# Side chains at the interface of a minibinder and ribosomal protein uS5

The starting design was a 75-residue minibinder that set a β-sheet edge, a loop and a helix against small ribosomal subunit protein uS5 from Micrococcus luteus. All structures and outcomes described here were predicted by a model, and none was measured experimentally.

Target sequence: MAPRTTRKDQFLERVVGINRVSKVGRRFSFTALVVVGDGDGTVGVGYGKAKEVPAAIQKAVEEAKKSFFRVPRVGSTIPHLVQGEDAAGVVLLRPASPGTAVIAGGPVRAVLECAGIHDVLSKSMGSVNAINIVRGTVEGLKKLKSPQAVAARRGKALDEIAPHAMLRTMENDRAQKSAKAGA

Starting design: DEKNIETKREDWEFGDATIEIVFNKINGKGDFKNYVVFLKYDDSDEVKELGPKEFEDWIREFIKKEREKEREYLQ

This is the structural model for those sequences.
Amino acid sequence: MAPRTTRKDQFLERVVGINRVSKVGRRFSFTALVVVGDGDGTVGVGYGKAKEVPAAIQKAVEEAKKSFFRVPRVGSTIPHLVQGEDAAGVVLLRPASPGTAVIAGGPVRAVLECAGIHDVLSKSMGSVNAINIVRGTVEGLKKLKSPQAVAARRGKALDEIAPHAMLRTMENDRAQKSAKAGA
Amino acid sequence: DEKNIETKREDWEFGDATIEIVFNKINGKGDFKNYVVFLKYDDSDEVKELGPKEFEDWIREFIKKEREKEREYLQ
């Protein structure tokens, strides 16, 4: 077995936000909000606090790696519309056709792109606080169910529950993977 | 007193920029008072070297730009 050299072994580590926080007048600390992902369905978010910016970022990266979760995808988009909420942060995520790109503000974009989602429409509402927006995005992504899981749960064929556009995307993805494997 | 010093390098992305931070760990703890940053923007081959004060100034400007982007809705 060749355990370590055949996998993606570098994560995308994106600093989404840094804030300076003062507890008493003159003394400052920094908070860092970081998104870490493999660009292939695994993503995590971390929040760190330290007296120096690099230390805050390192803490946030380590927290993000402990909080990794899987995001179901259909091609380069999500399977269905979801709304995520955390505190005042409300984020709506909608599937999009290939080539749409990520239509999102910076914090939402960082989460989606680190997860490997490249075609999605989003709208953030309520809070302008990046922490709430990112957490809302994560809560939305955690609500996603793969079409295969929905079909299995309901005892139905996939084409009985999935929209035609989604089925076409899944067919194109299979065809592309088959052509790559056959080549 | 003998110290265990290791030099570490890490890369972090900040929007359209990537930084490489080079710092020492002294007895397992990062020395974040004495480090250097190599800053590169995605669309340039130029690499800029920043010390800790210059990096904190750059971070301050990064924070300002990110807040400004959040206030501007997509047009």

Residues below belong to the binder unless marked as the target's. In the first strand, E13 paired backbone to backbone with target E13 and V15 and formed a salt bridge with target R14. Its neighbours W12 and F14 covered a largely hydrophobic patch comprising target V15, I18, P54 and I57. I21, F32 and Y35 gathered around target P54, while I59 and I63 in the helix rested on target I18. Like charges met where E10 approached target E13 and where R60 approached target R20.

Each trial was made from, and compared with, the best design so far, called the parent.

## 1. F32G

F32G was disfavored by the calculation. The loop phenylalanine had lain against target E52, P54, A55 and Q58, at the start of a helix, and the variant could not be placed reliably. Glycine probably cost both buried surface and loop rigidity.

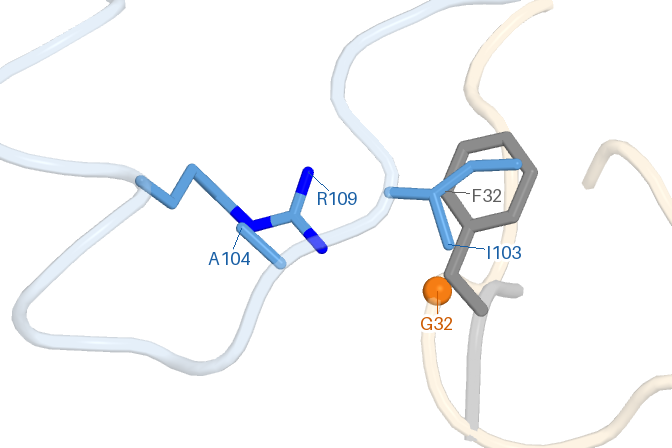
F32G near target I103, A104 and R109, with the parent overlaid on the new pose (old side chain gray, new orange, target residues blue). The close-ups each come from a single predicted structure, whose polar contacts are dashed; some don't hold up in repeat predictions, and the text doesn't count them.

## 2. W12M, F32G, I63Q, Y73F

The calculation disfavored W12M, F32G, I63Q and Y73F together. W12 had hydrogen-bonded to target E13 and, like F32, covered target P54. I63 had touched target I18, whereas Y73 had no steady partner. No dependable pose emerged, and the loss of the F32 ring may have been sufficient cause.

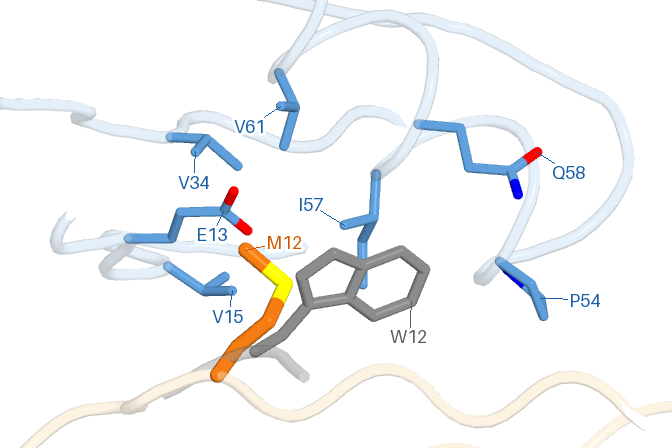
W12M beside target E13, V15, P54 and I57.

## 3. D11N, I59L, R60E, E70Y

Combining D11N, I59L, R60E and E70Y was disfavored. I59 had fitted against target I18 and V53, while D11 only grazed target E13, and E70 target P107 and V128. Glutamate at 60 should have eased repulsion from target R20, so another mutation may have outweighed it, but the pose was too uncertain to tell.

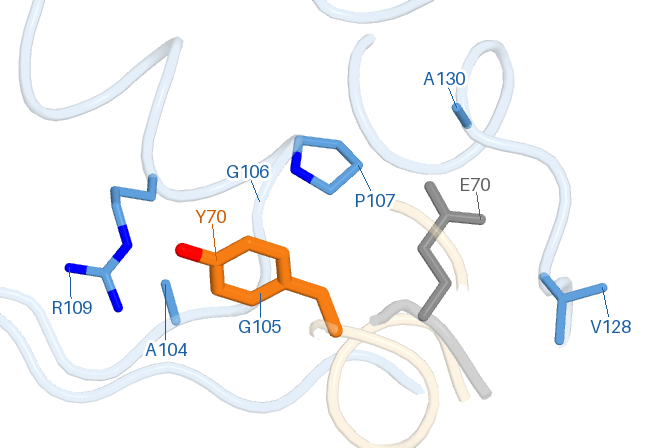
E70Y near target G106, P107 and V128.

## 4. D11K

D11K was favored by the calculation and was carried forward. Both side chains merely brushed target E13 from the first strand, and E10 lost its hydrogen bond to target Q58, so the contacts did not explain the gain. A positive charge between E10 and E13 may have made this acidic strand more compatible with the target's glutamate.

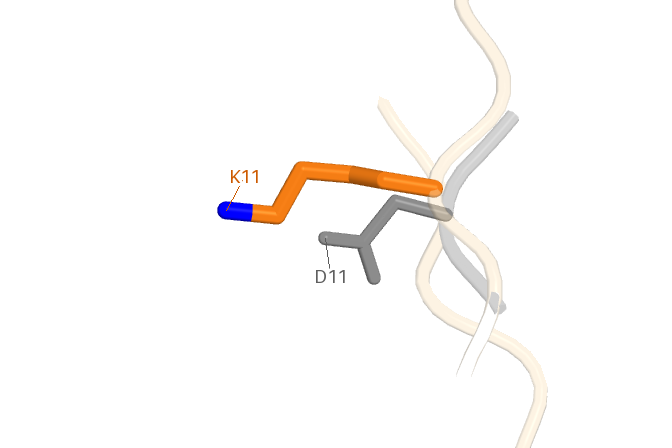
D11K, with no target residue close enough to draw.

## 5. W12M, E13P, F14A, F32T

The set W12M, E13P, F14A and F32T was strongly disfavored. It removed the aromatic cover from target V15, P54 and I57, along with the salt bridge to target R14, and left no reliable pose. Proline also lacks the amide hydrogen used in strand pairing, making it a plausible, though unisolated, cause.

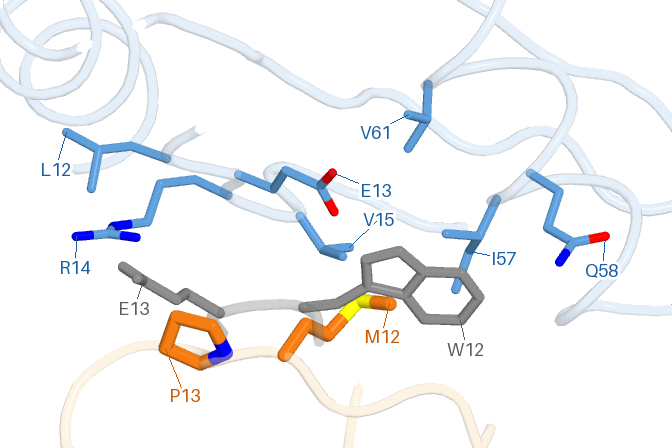
W12M and E13P beside target E13, R14 and V15.

## 6. F14Y, F55Y, R67N

The calculation was essentially indifferent to F14Y, F55Y and R67N, and the parent stayed. Y14 kept the contact with target V15, and Y55 in the helix reached target V53 as well as P54. The shorter N67 lost arginine's hydrogen bond to target N19. As the binder shifted, its helix gained packing while W12 let go of target P54, so gains and losses may have cancelled.

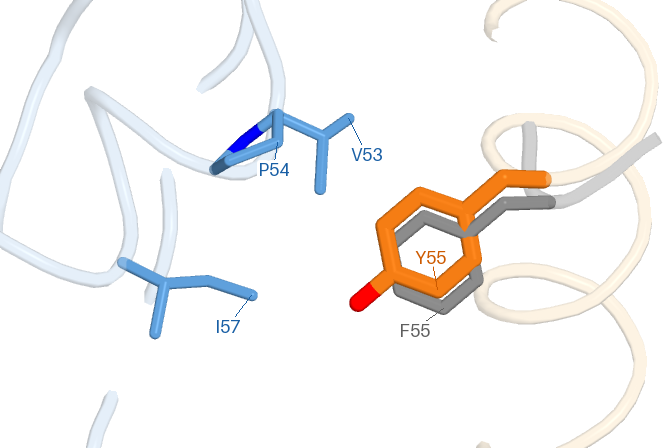
F55Y with target V53, P54 and I57.

## 7. E2S, W12M, I19V

E2S, W12M and I19V were disfavored as a group. Neither E2 nor I19 had touched the target consistently, which pointed toward W12 and its contacts with target E13, P54 and I57. Methionine lacks the indole's broad face and hydrogen-bond donor, although the variant's placement was too doubtful to show the consequences.

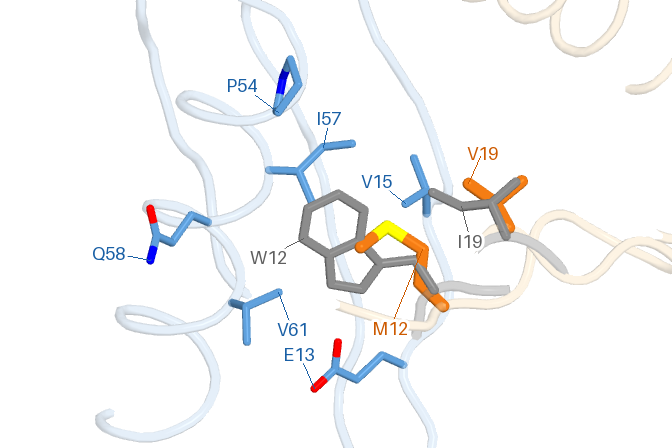
W12M and I19V, with target E13, P54 and I57.

## 8. W12M, F32G, R67E

The calculation strongly disfavored W12M with F32G and R67E. The rings at 12 and 32 had flanked target P54, and R67 had hydrogen-bonded to target N19. No trustworthy pose remained, perhaps because strand, loop and helix contacts were disturbed at once.

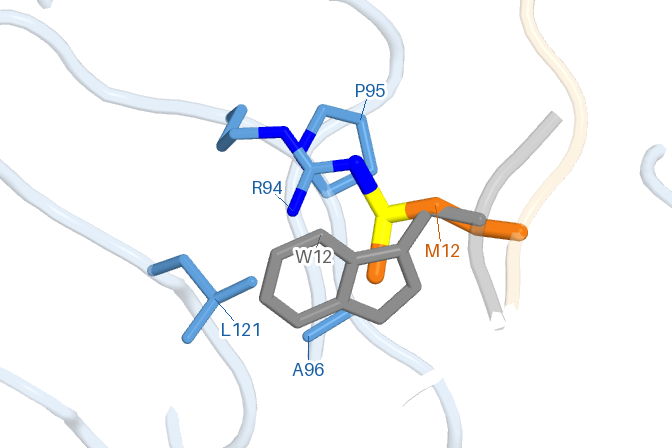
W12M near target R94, P95, A96 and L121, with the parent overlaid on the new pose.

## 9. F14W, I21F, K25L

F14W, I21F and K25L together were heavily disfavored. F14 had rested on target V15. In the second strand, I21 had met target P54, and K25 had just reached target Q58. Larger rings at 14 and 21 may have crowded the interface, but no settled pose was available to confirm this.

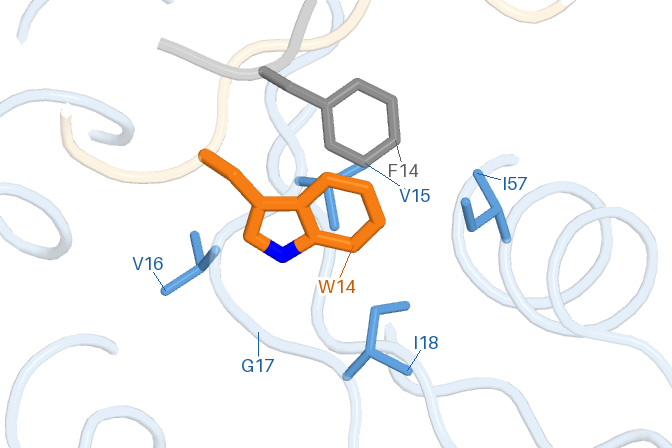
F14W beside target V15, I18 and I57.

## 10. E10S, F14A, F32G

With E10S, F14A and F32G, the design was strongly disfavored. Serine removed a negative charge near target E13, but the other mutations stripped the rings from target V15 and the P54 region. The binder had no well-defined position, suggesting that any electrostatic relief was small beside the lost packing.

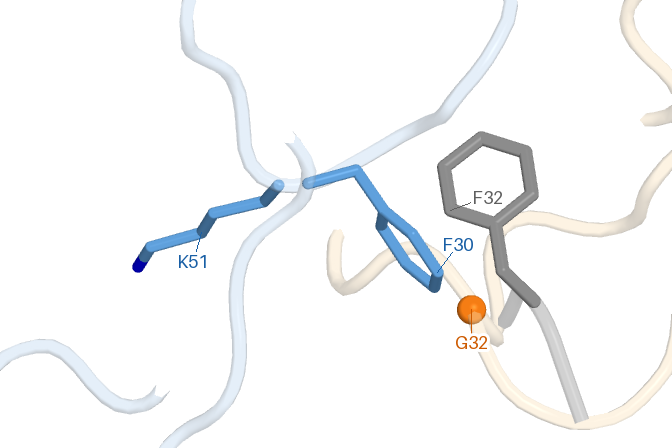
F32G near target F30 and K51, with the parent superposed on the new pose.

## 11. K11H, W12F, Y35W, R60Y

The calculation heavily disfavored K11H, W12F, Y35W and R60Y. These mutations shrank the ring at 12 and enlarged the one at 35, both beside target P54, and removed positive charges near target E13 and R20. The pose was unresolved and the cause unclear, but keeping 12 and 35 aromatic did not suffice.

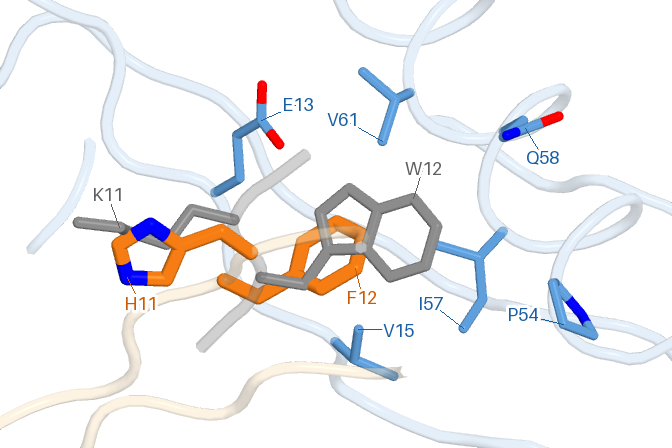
W12F and K11H with target E13, V15, P54 and I57.

## 12. I21K, F32A, Y35L

I21K, F32A and Y35L were disfavored by a wide margin. Each original side chain had leaned on target P54, whose nonpolar ring suits aromatic and aliphatic partners. Shrinking this cluster and adding a charge probably dismantled the proline's seat, and no credible pose was found.

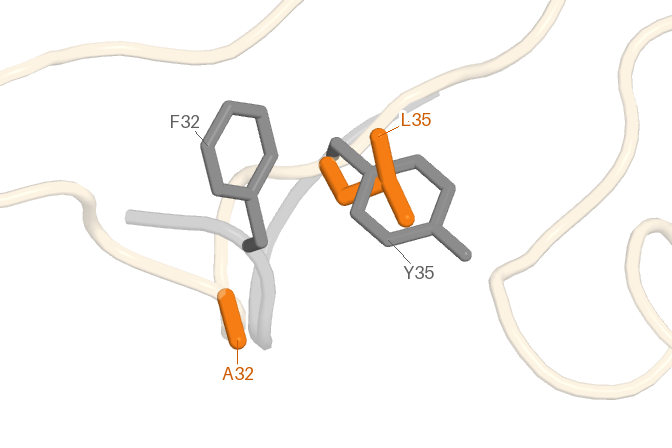
F32A and Y35L, with the parent overlaid on the new pose and no target residue near enough to draw.

## 13. E10N, F32I, R60E, R67H

The combination of E10N, F32I, R60E and R67H was strongly disfavored. Although it removed the like charges facing target E13 and R20, the binder could not be placed with confidence. Branched isoleucine may have been a poor substitute for a flat ring on target P54, or histidine may have missed arginine's bond to target N19.

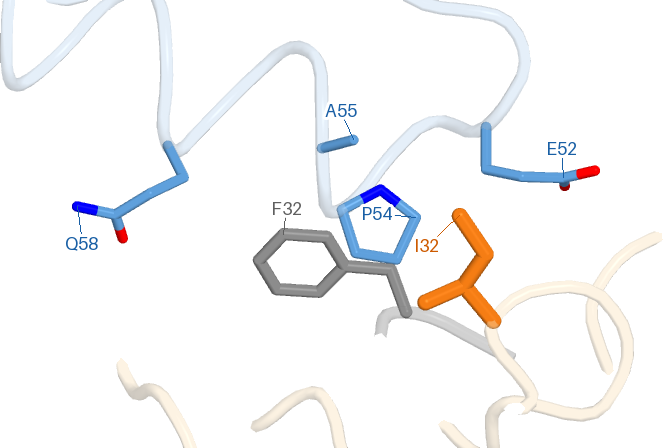
F32I beside target E52, P54, A55 and Q58.

## 14. W12M

W12M alone was strongly disfavored by the calculation. Without the tryptophan's hydrogen bond to target E13 and its packing against target P54 and I57, the pose became uncertain. This single mutation showed that the parent depended on W12, without revealing which of its interactions mattered more.

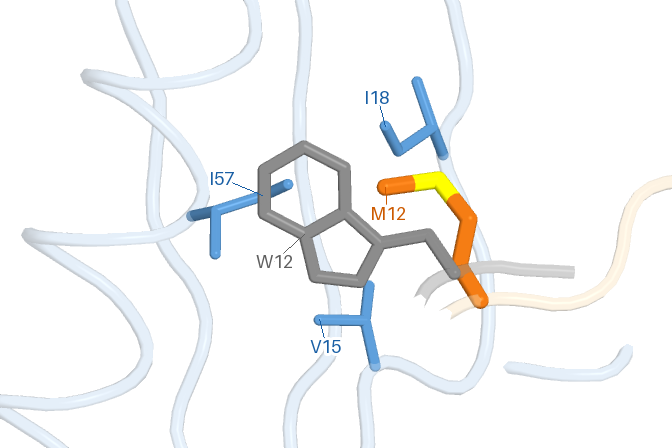
W12M near target V15, I18 and I57, with the parent superposed on the new pose.

## 15. T7I, W12M, F14A

The calculation disfavored T7I, W12M and F14A. T7 had made no lasting target contact, whereas W12 and F14 had supplied the first strand's cover for target V15, P54 and I57. The smaller side chains presumably held this parent too loosely, as no reliable placement resulted.

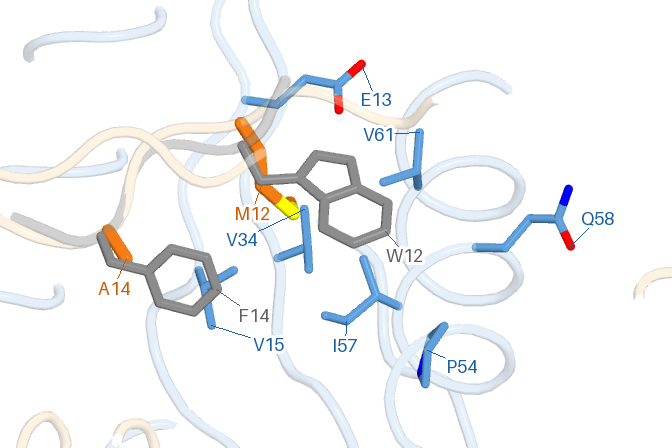
W12M and F14A with target V15, V34, P54 and I57.

## 16. I63Q, R67E, Y73L

I63Q, R67E and Y73L were strongly favored by the calculation, and all three helix mutations entered the parent. Where I63 had simply rested on target I18, glutamine hydrogen-bonded to that residue's backbone. E67 gave up the hydrogen bond to target N19, and L73 only skimmed target G105 and K123, much as Y73 had skimmed target S122. Elsewhere, W12 gained packing against target V15.

An exposed strand edge offers backbone groups that a side-chain amide can satisfy, so Q63 was a plausible contributor. It was never tested alone, however, and the credit belonged to the set.

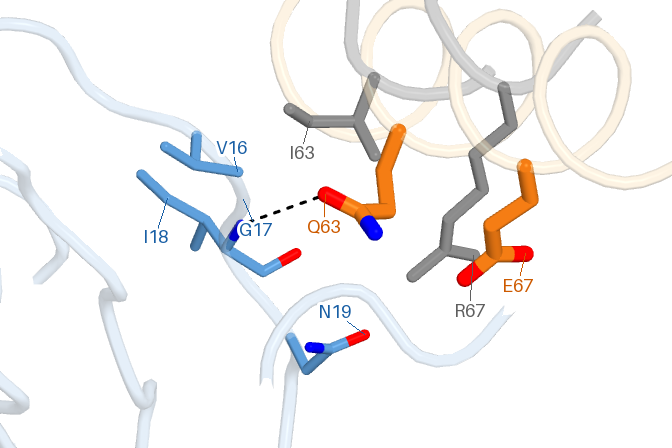
I63Q and R67E beside target V16, G17, I18 and N19.

## 17. F62L

F62L was neither favored nor disfavored, and it was not kept. The helix phenylalanine had lightly touched target V15 and V16, and leucine found no steady partner. The pose shifted, bringing E10 against target E13 and I57 while W12 withdrew from target E13 and P54, apparently an even exchange.

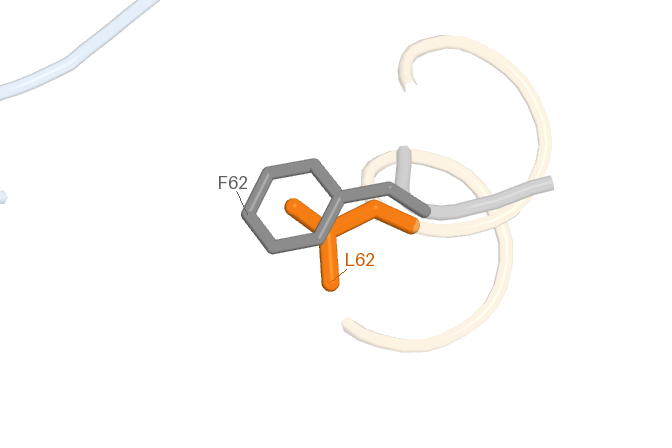
F62L, with the parent overlaid on the new pose and no target residue within drawing distance.

## 18. W12M, F14A, R60E, L73Y

The calculation favored W12M, F14A, R60E and L73Y, and this variant became the parent. M12 lost tryptophan's hydrogen bond and its contact with target P54, but stayed against target E13, V15 and I57 and reached target V34. A14 surrendered most of the packing on target V15, I18 and I57. In the helix, E60 turned repulsion from target R20 into a salt bridge. The restored Y73 lay against target A104 and G105 and hydrogen-bonded to the backbone of target I103 and A104. F23 also came onto target P54, and K33 onto target E52.

W12M, F14A and R60E had each appeared in disfavored variants of earlier parents. A better-anchored helix may have reduced the need for large rings on the strand, though no variant isolated that effect.

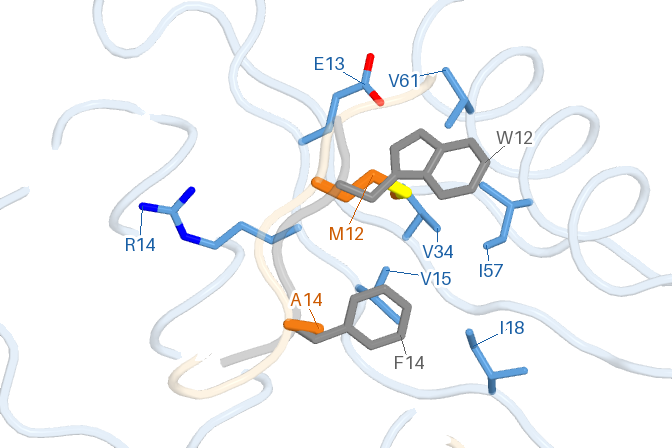
W12M and F14A with target E13, V15, I18, V34 and I57.

## 19. E10Y, F32S, F38K

E10Y, F32S and F38K were disfavored by the calculation. Y10 replaced the repulsion from target E13 with packing on target E13, V15 and I57 and a hydrogen bond to target Q58. S32 still touched target E52 and P54 and bonded to the backbone of target A55, while position 38 in the third strand remained without a steady partner. The binder shifted, however, and M12 left target E13, V34 and I57. The new contacts may have come at the cost of better-buried ones.

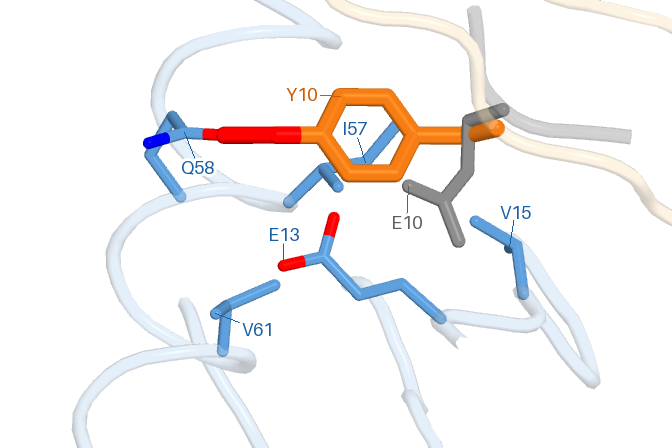
E10Y beside target E13, V15, I57 and Q58, with the parent superposed on the new pose.

## The final design

The variant from trial 18 was the best overall. It was strongly favored over the start, and its interface was predicted with confidence. It carried D11K, W12M, F14A, R60E, I63Q and R67E, with position 73 back at tyrosine.

Final design: DEKNIETKREKMEAGDATIEIVFNKINGKGDFKNYVVFLKYDDSDEVKELGPKEFEDWIEEFQKKEEEKEREYLQ

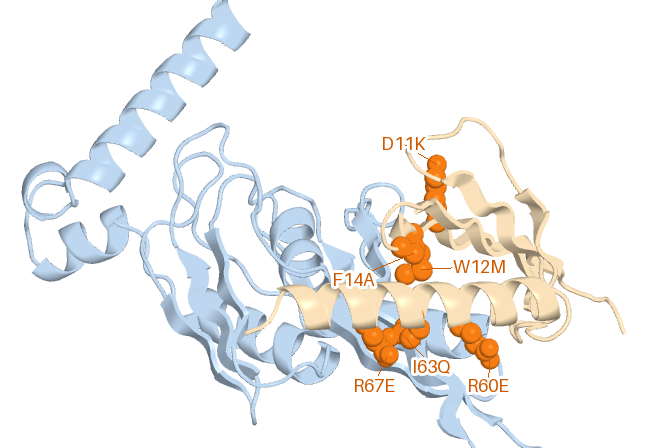
The final complex, with the target pale blue, the binder pale orange and side chains that differ from the start as orange spheres.

## What the predictions favored in a uS5 binder

The predictions favored a strand paired with the target's strand through binder E13, beside a nonpolar cluster of I21, F23, F32 and Y35 around target P54. Every variant that replaced F32 was disfavored, although only glycine was tested alone. Position 12 called for a hydrophobic side chain reaching target I57. An earlier parent depended on tryptophan there, and methionine was favored only alongside A14 and the revised helix.

Along that helix, the preferred design placed hydrophobic F55, I59 and F62 on the surface formed by target V15, I18 and V53. It offered acidic E56 and E60 to target R20 and the Q63 amide to the backbone of target I18, while E70 and Y73 hydrogen-bonded to the target loop spanning I103 to G106. These features were supported as a combination, whereas lysine at 11 was favored on its own.

The calculations argued against thinning the cluster around target P54. Less directly, because the mutations came in groups, they also argued against proline in the pairing strand, bulkier rings at 14 and 21, and new contacts that pull position 12 from its hydrophobic patch.